User: A tryptophan on a strand of Leptospira acetolactate synthase marks the site for this 65-residue minibinder.

Target: MNFMDSRKNEDYSYYIASEDGPSPILRLIGILSRKSIDWKDWRLWRNKENNSQDIIITIHTGQPEKILNLFRTIPEITGVHYVESDPKSETISKHPPREADELTVSAP

Starting binder: DNIIAEKMEKAIKKVKEPEKKLNFELKLELLMIFYKRSPGDRKEIEELMREGYEQAKEFVKKENN

How do they meet?

Model: All structures and binding effects here are predictions, with no binder made or assayed. The binder's second helix lies across target Ile29, Trp42 and a loop around Val105, while its third faces target Leu26, Ser33 and Arg34. Each variant is compared with the parent sequence, the best design so far.

User: What does I33K+D41E do?

Model: Binder Ile33, in the second helix, touches target Leu103, and Asp41, in the following loop, touches target Leu26. The pair is predicted to impair binding greatly. No reliable bound arrangement emerges, so contacts cannot explain why.

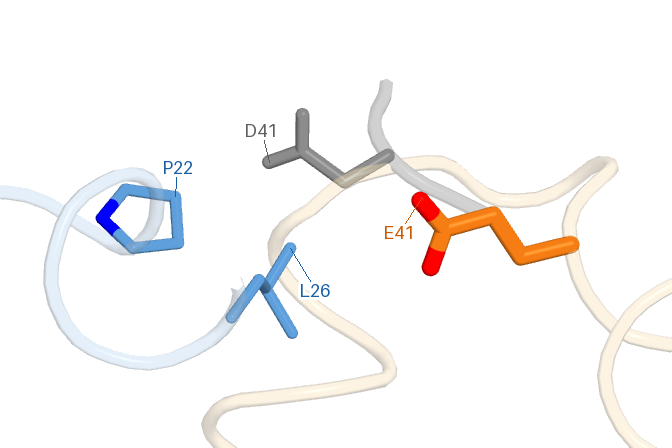
D41E is overlaid on the parent's pose near target Pro22 and Leu26, with the old side chain gray, the new one orange and target residues blue. These views use one predicted model apiece and draw its polar contacts as dashes; only those that persist from model to model count as bonds in the text.

User: And L26I+E51Y+Q55G?

Model: The binder's own Leu26 rests against target Val105 and Ser106. In its third helix, Glu51 forms a salt bridge with target Arg34, and Gln55 hydrogen-bonds to target Ser33. This variant is computed to be highly unfavorable. Its placement is uncertain, but losing the charge and the amide may cost both polar links.

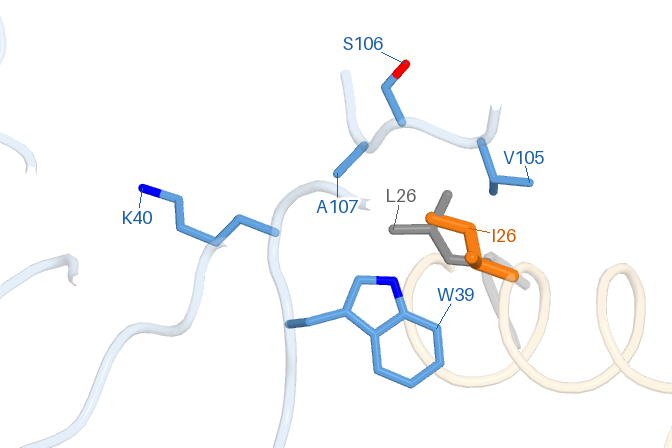
L26I is shown with target Trp39, Lys40, Val105, Ser106 and Ala107.

User: What about F34Y+E51R?

Model: Binder Phe34 sits among target Pro22, Ile25 and Leu103, while Glu51 pairs with target Arg34. Replacing both is expected to hurt badly. The model is unreliable, though a hydroxyl in a greasy patch and an arginine facing another arginine are plausible costs.

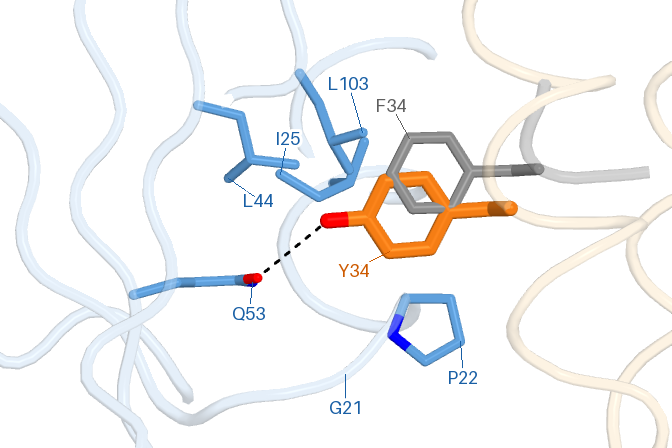
F34Y appears among target Pro22, Ile25 and Leu103.

User: How does L22F+L31F fare?

Model: These second-helix leucines touch target Ala107 and Ile29, respectively. The replacements are predicted to impair binding severely. The rings may be too bulky, but there is no trustworthy complex to confirm that.

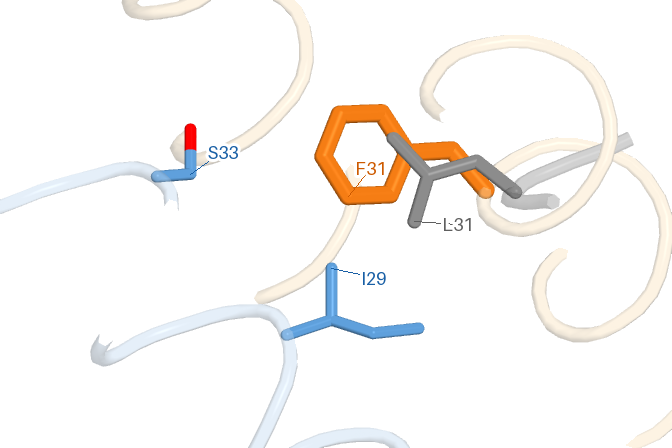
L31F is drawn beside target Ile29 and Ser33.

User: What happens with E29N+L30M+L48Y?

Model: Binder Glu29 meets target Val105, Leu30 meets target Ile29 and Trp42, and third-helix Leu48 meets target Leu26. The combination is computed to be unfavorable. New contacts are unresolved; perhaps leucine fits these nonpolar surfaces better than flexible methionine or large tyrosine.

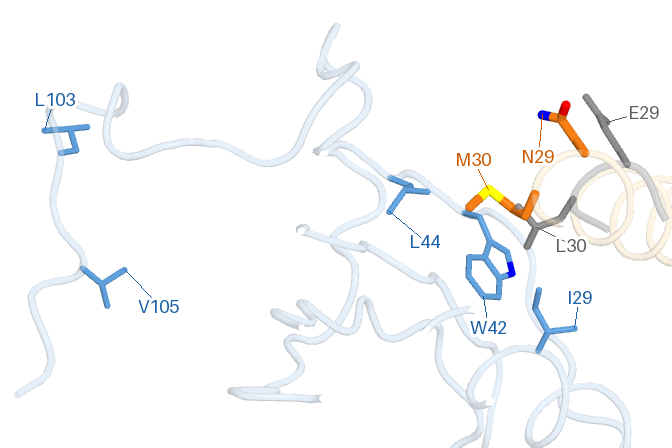
L30M and E29N are shown near target Ile29, Trp42 and Val105.

User: And K27E+L30E+L48V?

Model: Binder Lys27 hydrogen-bonds to target Ser33 and leans on Trp39, while the two leucines cover target Ile29, Trp42 and Leu26. These replacements are expected to hurt greatly. The docking is uncertain, but burying a carboxylate at binder position 30 would probably be costly.

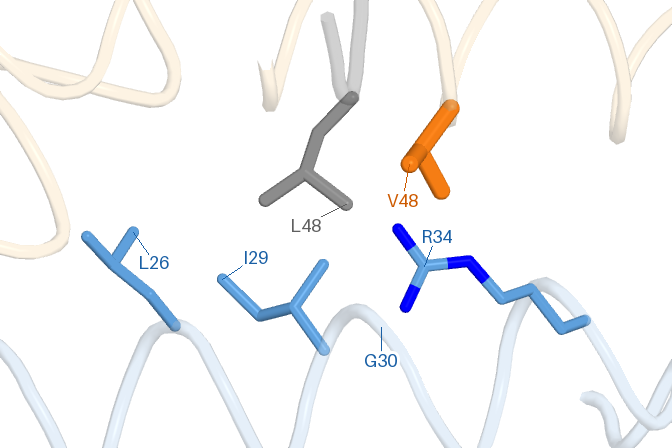
L48V is overlaid on the parent's pose near target Leu26, Ile29 and Gly30.

User: What of L31F+I33L?

Model: Binder Leu31 contacts target Ile29, and Ile33 contacts target Leu103. The pair is computed to be strongly unfavorable, with no settled binding geometry. Both variants containing Phe31 fare poorly, which suggests crowding, although neither isolates it.

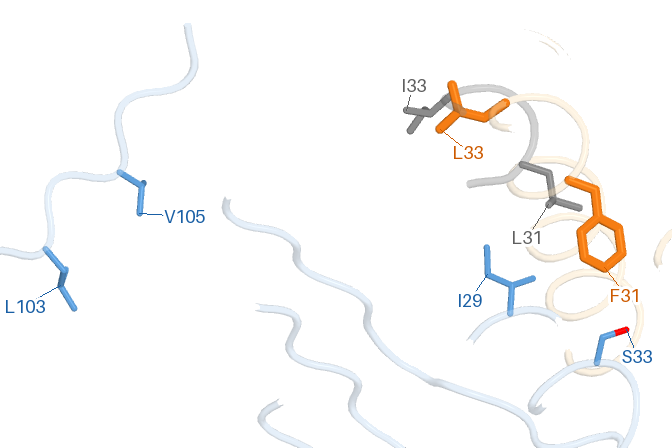
L31F and I33L appear with target Ile29, Ser33, Leu103 and Val105.

User: How about N23R+L48M?

Model: Binder Asn23 touches target Asp38 and hydrogen-bonds to the Trp39 backbone; binder Leu48 touches target Leu26. This variant is predicted to impair binding sharply. It cannot be placed reliably, but arginine may be too long to reproduce asparagine's hydrogen bond.

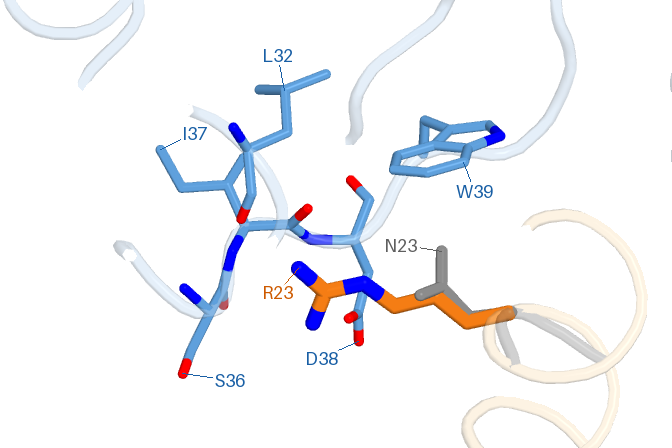
N23R is overlaid on the parent's pose beside target Asp38 and Trp39.

User: What does L22G+F34W+R37K do?

Model: Along the second helix, Leu22 touches target Ala107, Phe34 meets target Pro22, Ile25 and Leu103, and Arg37 grazes that same leucine. Together the replacements are expected to hurt. With no dependable structure, a helix loosened by glycine and an oversized tryptophan are only possibilities.

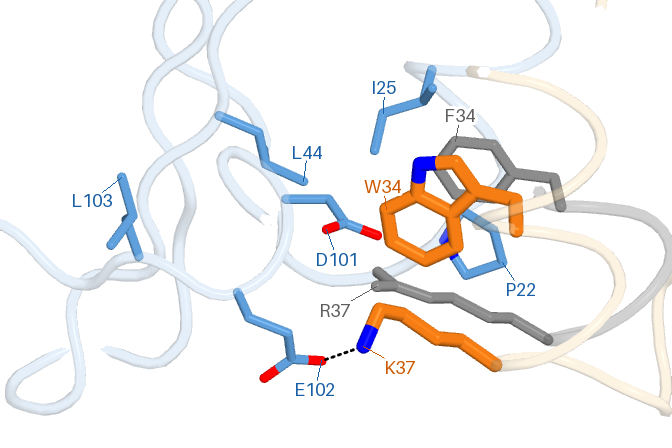
F34W and R37K are shown with target Pro22, Ile25, Asp101 and Leu103.

User: And K20D+E44D?

Model: Binder Lys20 forms a salt bridge with target Asp38, and third-helix Glu44 lies against target Leu26. The change is computed to be very unfavorable. Its contacts are unknown, though aspartate at binder position 20 would likely turn attraction into repulsion.

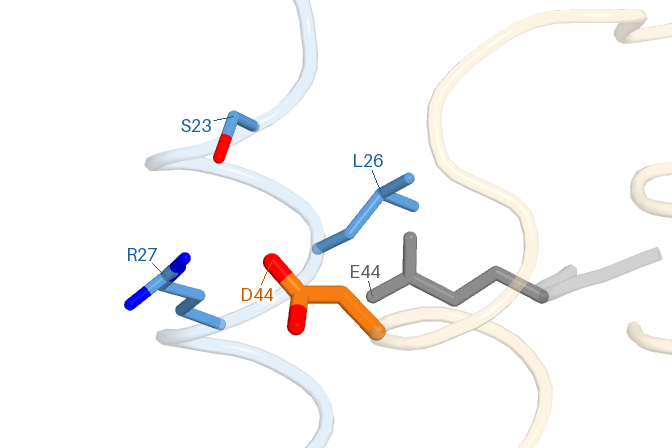
E44D is overlaid on the parent's pose near target Ser23, Leu26 and Arg27.

User: What about K20R+R37H?

Model: Binder Lys20 pairs with target Asp38, while Arg37 just brushes target Leu103. The variant is predicted to impair binding greatly. Position 20 stays positive, and no credible complex is available to explain the loss.

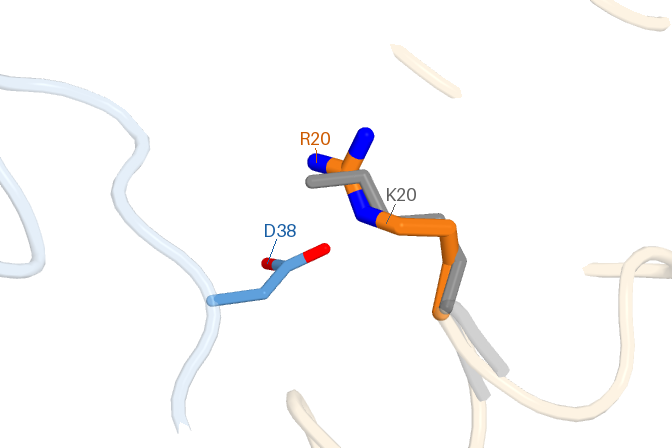
K20R is drawn with target Asp38.

User: How does E29D+R37H+D41N compare?

Model: Binder Glu29 and Asp41 touch target Val105 and Leu26, respectively, and Arg37 skims target Leu103. This set is expected to hurt substantially. Shorter side chains at 29 and 37 might lose reach, but the arrangement is too uncertain to tell.

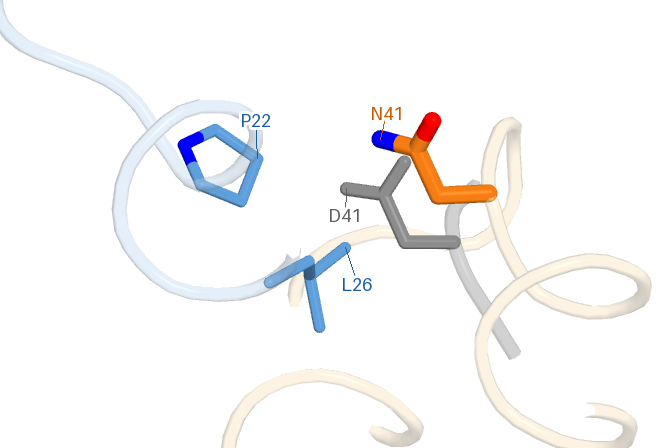
D41N appears beside target Pro22 and Leu26.

User: And K27I+E44Y?

Model: Binder Lys27 contacts target Ser33 and Trp39, and Glu44 contacts target Leu26. The pair is computed to be highly unfavorable. No clear binding mode results, though isoleucine's inability to make lysine's hydrogen bond may contribute.

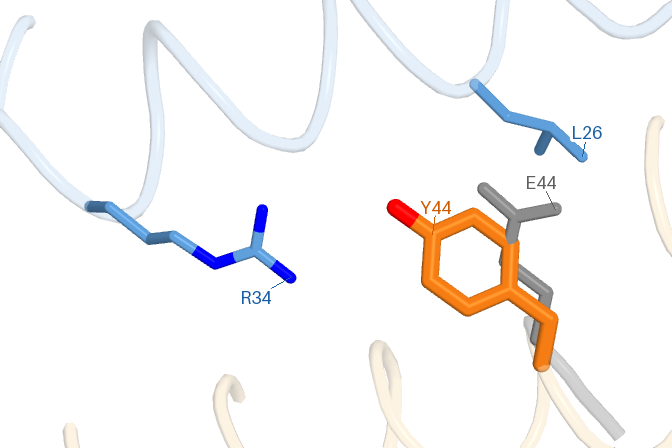
E44Y is overlaid on the parent's pose near target Leu26 and Arg34.

User: What happens with I33K+S38Y+D41E?

Model: Binder Ile33 touches target Leu103, while loop residues Ser38 and Asp41 touch target Pro22 and Leu26, respectively. This variant is predicted to improve binding greatly and becomes the parent sequence.

Binder Lys33 lies along target Leu103 and Val105 and hydrogen-bonds to the backbone of Glu102 and Thr104. Binder Tyr38 rests on target Pro22, and Glu41 spans target Pro22 and Leu26. Elsewhere, binder Asn23 shifts its hydrogen bond from target Trp39 to Asp38, and binder Leu26 gains target Lys40 and Ala107. Binder Lys27 loses contact with target Trp39, as Ile45 does with target Leu26.

Since I33K+D41E alone is expected to hurt badly, S38Y makes the difference in this background. Its ring may seat the loop against the proline, letting the other two engage. Its effect without them is unknown.

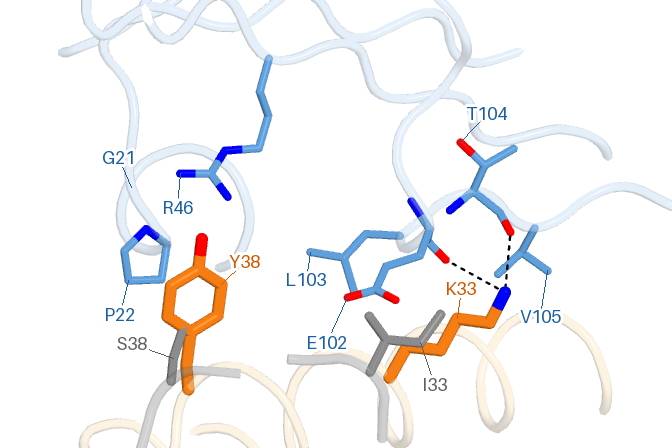
I33K and S38Y are shown with target Pro22, Glu102, Leu103, Thr104 and Val105.

User: What about E29D+L30I+L48F?

Model: In the new parent, Glu29 touches target Val105, Leu30 nestles among target Ile29, Trp39, Trp42 and Val105, and Leu48 meets target Ile29. These replacements are computed to be strongly unfavorable and are not kept.

Binder Asp29 retains its partner, Phe48 adds target Leu26 and Gly30, and Ile45 regains target Leu26. However, binder Ile30 loses target Ile29, and Lys33 loses its links to target Glu102 and Val105. Isoleucine's branching near the backbone may spoil the central fit, or the larger ring may shift the binder.

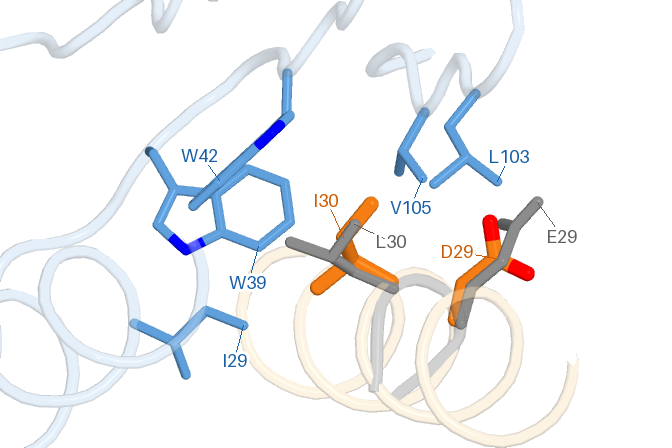
L30I and E29D appear among target Ile29, Trp39, Trp42 and Val105.

User: And L22N+F34L?

Model: Binder Leu22 now only grazes target Ala107 and Pro108, while Phe34 presses against target Ile25 and Leu103. The pair is expected to help, and both replacements enter the parent sequence.

Each new residue keeps the same partners. Binder Ile45 regains target Leu26, binder Glu51 and Gln55 gain hydrogen bonds to target Ser33, and binder Arg37 loses a salt bridge with target Glu102. The smaller leucine may let the third helix settle, and asparagine may suit an exposed edge, but their contributions cannot be separated.

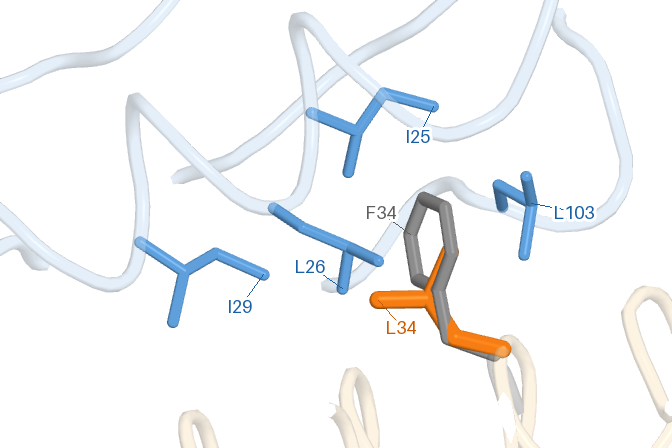
F34L is drawn with target Ile25, Leu26, Ile29 and Leu103.

User: Which design ranks highest overall?

Model: The one carrying L22N+I33K+F34L+S38Y+D41E, which has a confidently modelled interface and is predicted to bind far better than the start.

Its sequence: DNIIAEKMEKAIKKVKEPEKKNNFELKLELLMKLYKRYPGERKEIEELMREGYEQAKEFVKKENN

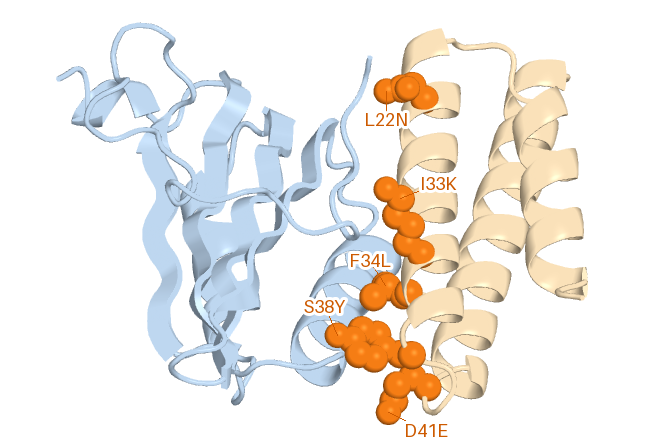
The whole final complex shows the target in pale blue and the binder in pale orange, with side chains that differ from the start as orange spheres.

User: What does this target want from a binder?

Model: The predictions favor an aliphatic core. Binder Leu26 and Leu30 cover target Trp39 and Val105, with Leu30 also reaching target Trp42. Binder Leu30, Leu31 and Leu48 surround target Ile29, and binder Leu34 meets target Ile25 and Leu103.

Beside that core, they favor tyrosine at binder position 38 against target Gly21 and Pro22, accompanied by glutamate at 41 and a lysine at 33 that reaches the target's loop backbone. Polar partners line the rim: binder Lys20 and Asn23 for target Asp38, binder Glu51 and Gln55 for target Ser33, and binder Arg37 for target Asp101, despite the target's nearby Arg46.

They disfavor I33K+D41E without Tyr38. More tentatively, because these replacements come in groups, they argue against acids at binder positions 20 and 30, aromatic rings at 31 and 48, larger rings at 34, and giving up leucine at 30 or 48.